# Antibody Fv mutations against a DUF1488 protein

The target was a DUF1488 domain-containing protein from Burkholderiaceae.

Target sequence: MADTIEGIWVVHLDGHEAVKFGIKVDSVHHFCVVSKKVLHELSPSGGHKSDLVQEFEQHRELIYEKAAAAIRGGLRGEPLQLNAEVFAS

Starting Fv, numbered sequentially along each chain: VH: EVQLVQSGAEVKKPGESLKISCKGSGYSITNSFVGWVRQMPGKGLEWMGLIDLSDSLTEYSPSFQGQVTISADKSITTAYLQWSSLKASDTAMYYCARNDFWSPPHFPSWGQGTLVTVSS VL: DIVMTQTPLSSPVTLGQPASISCRSSQSLRLSKDYYLLSWLQQRPGQPPRLLIYEASKRASGVPDRFSGSGAGTDFTLKISRVEAEDVGVYYCMQVRYSKVTFGGGTKVEIK

Structure prediction before any mutation:
Amino acid sequence: MADTIEGIWVVHLDGHEAVKFGIKVDSVHHFCVVSKKVLHELSPSGGHKSDLVQEFEQHRELIYEKAAAAIRGGLRGEPLQLNAEVFAS
Amino acid sequence: EVQLVQSGAEVKKPGESLKISCKGSGYSITNSFVGWVRQMPGKGLEWMGLIDLSDSLTEYSPSFQGQVTISADKSITTAYLQWSSLKASDTAMYYCARNDFWSPPHFPSWGQGTLVTVSS
Amino acid sequence: DIVMTQTPLSSPVTLGQPASISCRSSQSLRLSKDYYLLSWLQQRPGQPPRLLIYEASKRASGVPDRFSGSGAGTDFTLKISRVEAEDVGVYYCMQVRYSKVTFGGGTKVEIK
């Protein structure tokens, strides 16, 4: 299993809910943040009634794949911001 | 080996300020979330909120948002709970609890508690 | 918001007999397949809370095997197979949705 997302926490950033989490890519640990808005956009049925925690857990593999690809492609930051563009590619 | 030591009991009057502390040892500052729990006399446990010691990012329970301030001094691995103006209803035992960032949140470590008494 | 309901409120038990405590959530606590952030805490008289069970069924370090947790979805149970004098206290279930935490109302276990 290549999924190394660890340390998952709900936080508020600039008045909005987000998920802060850790990811291990190529033996390097990174702190990442993904907003509630971005997580809702990953839900093909319109995100009805799922909570933020459930949406994150439903998409763990996708989040890992896109975050790892972005990191290898040069995404930087502390924490790394996983905006909609990370998931569009 | 993780230990959380809280500041001593406090006796205060309504309207006074107060800052109580939770000092940790045996863990990395960058890997710690510290939560605060209130227990009013004879009552159950109430979650107040938490702080990530690595970046001071806080989350408050809705009931406590704007009522208290949670903060930290990472140079001494210490979290704080603070009131600007105490009320008699703040009389309670206050606990801190710690979870490693990289572990699922179950808060295995608890401080000994700080009794705060607010009376005229 | 998730509400946690514990029953019974008080459980007087004869020494050596079993005790069973129920915790129900207002919505499923399932995070993924067979994964629940549901914990049980013990608070002995005059002492801070102590973690007994995490992830619904895993015993914390130093917790005797007479304590066991089970359940799924919305219904969880803590069992003490043989109650001892040191088990007197209040037991709380605690659900965690990452940084969001809710406690049950507590169940007092006492010797009759």

Every structure and binding effect described here was computed rather than measured.

## CDR-H2 and target F31

VH S54H came out ahead of the starting design in the prediction. The serine had only grazed target K20, whereas the histidine lay against target F31. Its larger, flat ring probably reached an aromatic surface that serine could not. This variant became the reference, the design on which new mutations were made and judged.

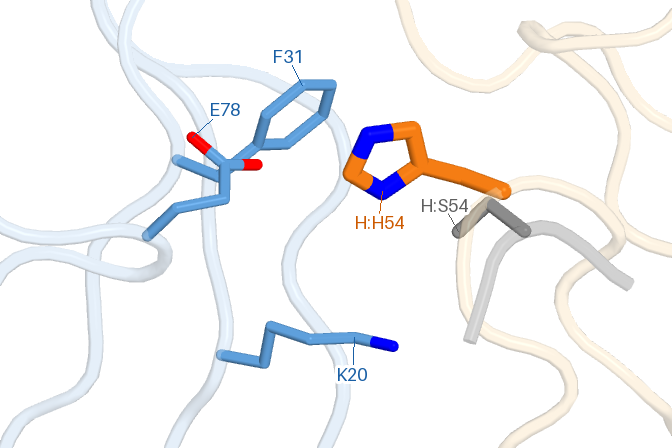
VH S54H with target K20, F31 and E78, showing the old side chain in gray, the new one in orange and target residues in blue. Throughout, dashed lines are the polar contacts of just the one model drawn; the text counts only contacts that most of the models share.

## CDR-L3 between the target's strand and helix

VL S99L fell behind the reference and was dropped. Leucine kept serine's contact with target V10 and added V11, but neighboring VL Y98 lost its backbone hydrogen bond to target V10 and its contact with I8. The extra bulk may have disturbed how the loop lay along the strand.

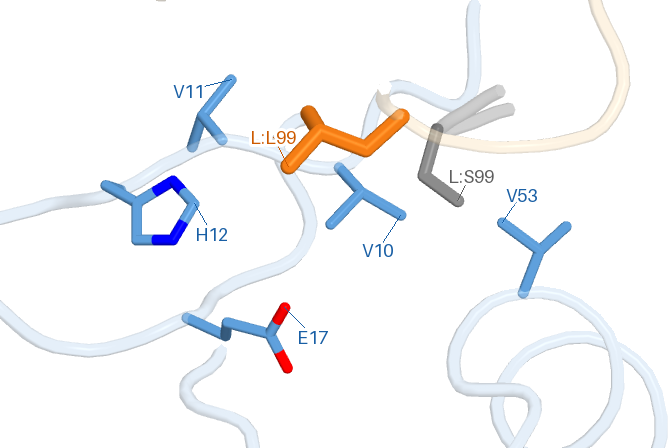
VL S99L with target V10, V11, H12, E17 and V53.

With VL Y98H, the design came out far behind. Tyrosine had touched target I8, W9 and V53 and hydrogen-bonded to E57, spanning strand and helix. Histidine retained only a backbone hydrogen bond to target W9, and the Fv shifted position. The smaller, more polar ring seemed unable to bridge the two surfaces, and tyrosine stayed.

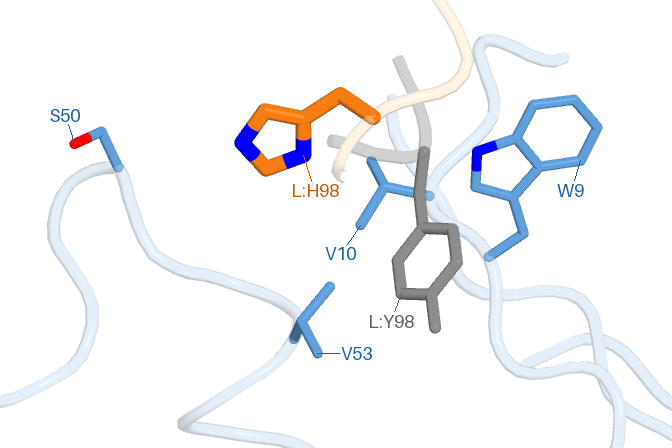
VL Y98H with target W9, V10, S50 and V53, the old binder overlaid on the new pose.

VL V96I finished about level with the reference and was not kept. Valine had rested against target W9, while isoleucine made no consistent target contact, suggesting that this particular contact contributed little.

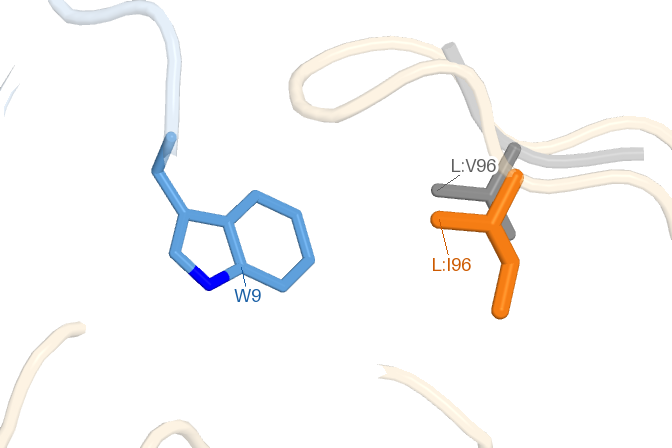
VL V96I with target W9.

The prediction put VL R97Y behind, so arginine remained. Its salt bridge to target D51 had given way to a hydrogen bond, and the tyrosine also touched target V53 and bonded to the backbone of Q54. These additions apparently did not make up for the lost charge pair, or for the backbone bond between VL Y98 and target V10, which also disappeared.

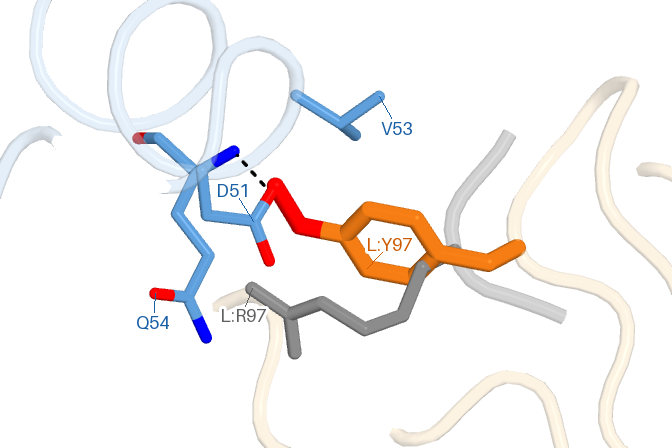
VL R97Y with target D51, V53 and Q54.

## CDR-H3 on the target's strands

VH F101Y came out far behind the reference. Phenylalanine had covered target G7, G22 and F31, with a backbone hydrogen bond to G7; tyrosine kept only the F31 contact. Glycines leave the backbone exposed for a ring to approach closely, and such a snug site may have had no room for an added hydroxyl.

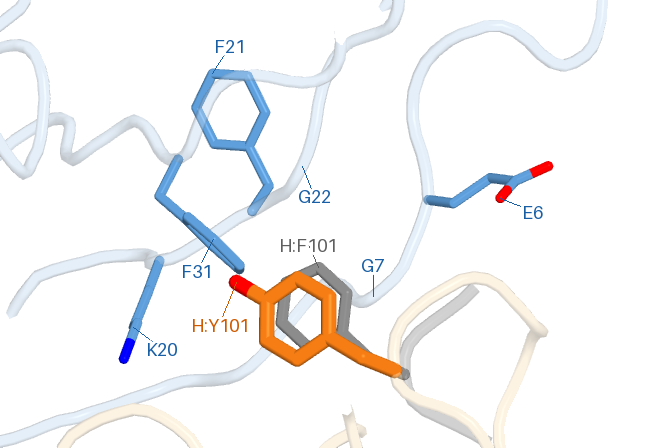
VH F101Y with target E6, G7, K20, F21, G22 and F31.

VH F101T also landed behind, though by less. Threonine preserved the backbone bond to target G7 and the contact with F31, but no longer covered either glycine. Its short, branched side chain may have kept the loop in place while leaving the ring's space unfilled. Phenylalanine was retained.

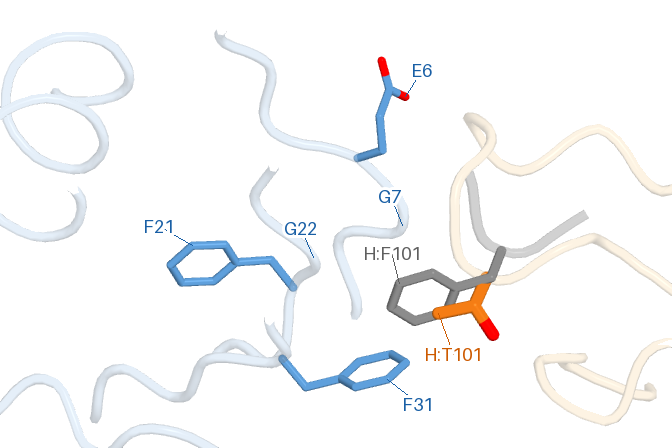
VH F101T with target E6, G7, F21, G22 and F31.

At the next position, VH W102R finished far behind. Tryptophan had spread across target E6, G22, I23, H29 and F31, of which arginine reached only H29. VH F101 also lost its packing against target G7. A flexible, charged chain was presumably a poor substitute for the broad, rigid indole.

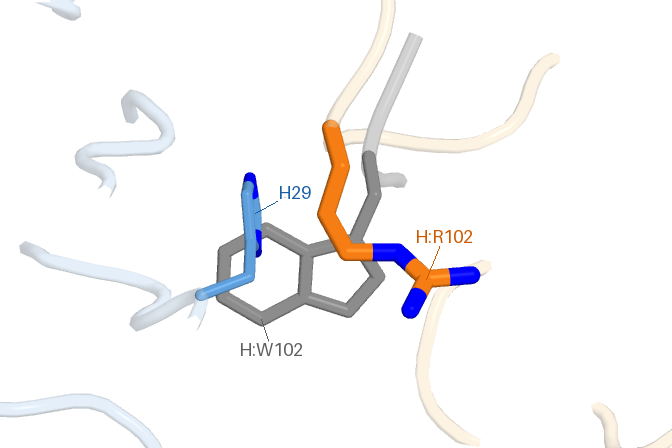
VH W102R with target H29, the old binder overlaid on the new pose.

VH W102K likewise came out far behind in the prediction. This variant could not be placed on the target with confidence, so there were no new contacts to interpret. Removing tryptophan's wide footprint was the likely cause.

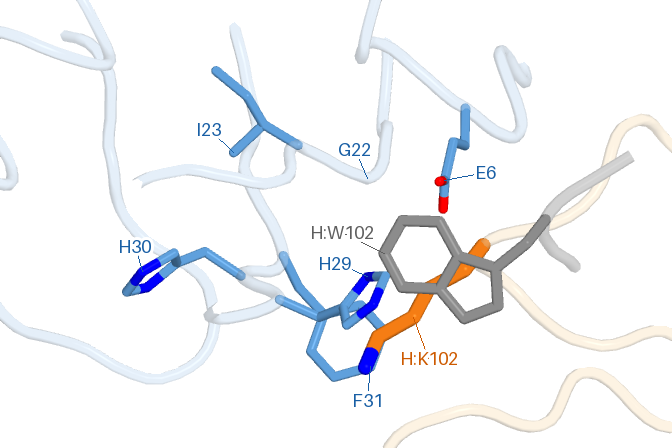
VH W102K with target E6, G22, I23, H29, H30 and F31.

VH S101 was the product of the next mutation, VH F101S, which fell far behind and gave no reliable binding arrangement either. Serine lacks both the ring that had covered target G7, G22 and F31 and threonine's methyl group, so it may have offered too little nonpolar surface to seat the loop.

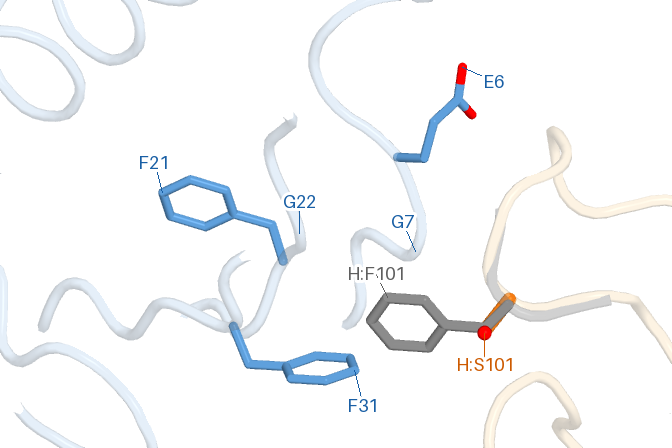
VH F101S with target E6, G7, F21, G22 and F31, the variant overlaid on the earlier design's pose.

The VH W102Q variant trailed far behind the reference. Glutamine still touched target H29 and F31 but missed E6, G22 and I23, and VH F101 stopped covering target G7 and G22. Since glutamine is neutral, positive charge alone could not explain the setbacks here. Tryptophan may also have helped position its neighbor.

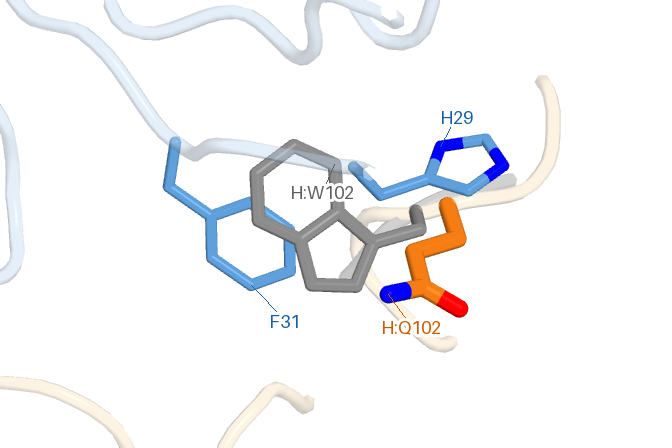
VH W102Q with target H29 and F31, the old binder overlaid on the new pose.

VH W102T came out behind, leaving tryptophan in the reference. In place of the indole's broad coverage, threonine just brushed target E6, and the Fv moved on the target. Lost packing again fit the outcome, but the contacts did not explain why threonine fared better than arginine, lysine or glutamine.

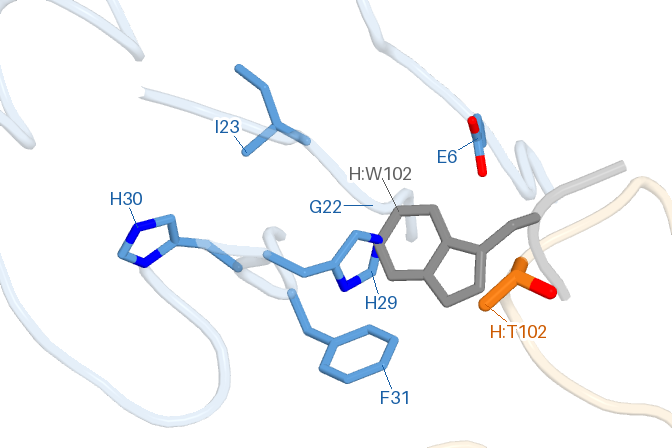
VH W102T with target E6, G22, I23, H29, H30 and F31.

## CDR-H1 and CDR-H2 along the target's W9 strand

VH F33I came out far ahead in the prediction and joined VH S54H in the new reference. Phenylalanine had been touching target G7, whereas isoleucine sat against target W9. A compact, branched hydrophobe may have fit better among the other residues around that tryptophan. Phenylalanine had also reached W9 in the starting design, however, so this contact alone did not account for so large a gain.

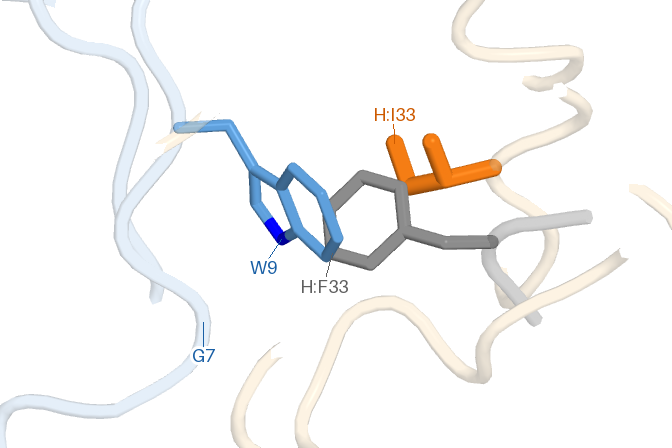
VH F33I with target G7 and W9.

Against that reference, VH L57Y ended far behind and was discarded. Leucine had nestled against target V11 and L13. Tyrosine kept V11 and gained a hydrogen bond to the backbone of target H12, but lost L13. This aliphatic patch seemed to suit leucine's branched shape better than a long, flat ring, even with the added bond.

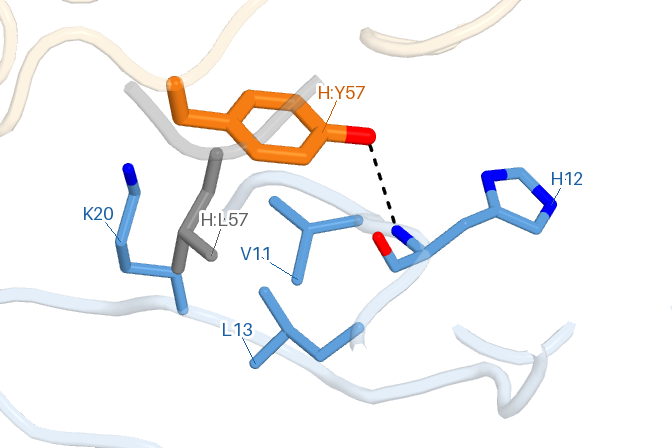
VH L57Y with target V11, H12, L13 and K20.

## Charged residues in the VL loops

VL K100H came out neither ahead nor behind, and lysine stayed. Its salt bridge with target E17 was absent from the variant, and histidine found no lasting partner. The bridge may have been worth little, as is common for charge pairs exposed to water, although contacts were also gained and lost elsewhere.

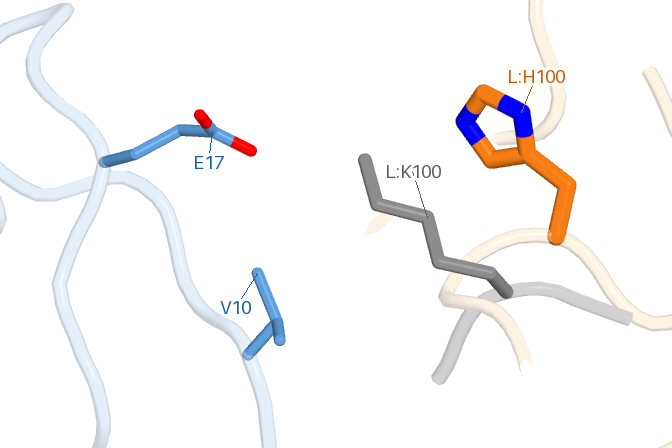
VL K100H with target V10 and E17.

VL K33D left the prediction essentially unchanged and was not carried forward. Neither lysine nor aspartate consistently touched the target, which probably explained why even a charge reversal was tolerated.

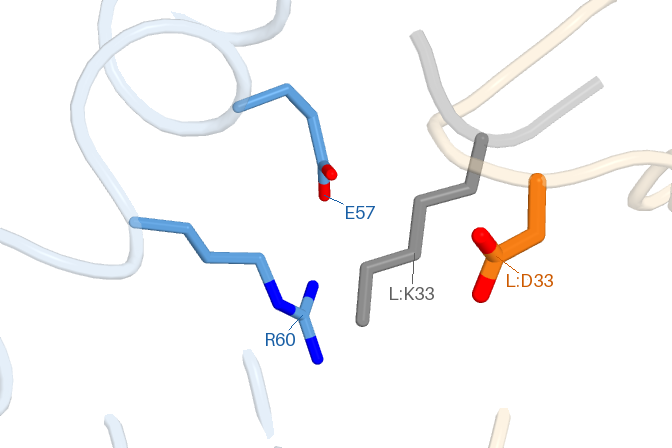
VL K33D with target E57 and R60.

## The interface as a whole

The best design was VH S54H + VH F33I. It came out far ahead of the start in the prediction, with moderate confidence in its modelled interface.

Final Fv: VH: EVQLVQSGAEVKKPGESLKISCKGSGYSITNSIVGWVRQMPGKGLEWMGLIDLHDSLTEYSPSFQGQVTISADKSITTAYLQWSSLKASDTAMYYCARNDFWSPPHFPSWGQGTLVTVSS VL: DIVMTQTPLSSPVTLGQPASISCRSSQSLRLSKDYYLLSWLQQRPGQPPRLLIYEASKRASGVPDRFSGSGAGTDFTLKISRVEAEDVGVYYCMQVRYSKVTFGGGTKVEIK

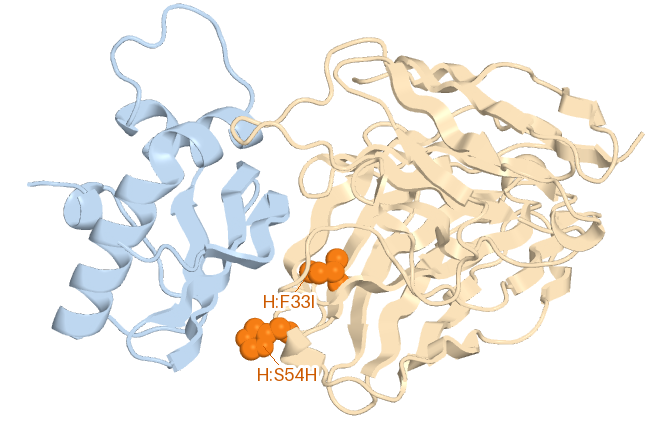
The final complex, with the target in pale blue, the binder in pale orange and the side chains of VH S54H + VH F33I as orange spheres.

The predictions favored a binder that surrounded target W9 and covered the neighboring strands with well-fitted aromatic rings. That meant phenylalanine at VH 101 over target G7 and G22, tryptophan at VH 102 across target G22, H29 and F31, and tyrosine at VL 98 linking target W9 to V53 and E57. Branched aliphatic side chains did better than the aromatic alternatives at VH 33, beside target W9, and at VH 57, on target V11 and L13.

They also favored histidine at VH 54 against target F31, a small serine at VL 99 beside target V10, and arginine at VL 97 opposite target D51. VH D52 and D55 paired with target K20 but were never varied, while VL 33, 96 and 100 each tolerated the one mutation tried.

The changes to avoid, by these predictions, were smaller or more polar replacements for VH F101, VH W102 and VL Y98, and extra bulk at VH 57 or VL 99. New contacts did not reliably help when they came at the cost of existing packing or a backbone hydrogen bond.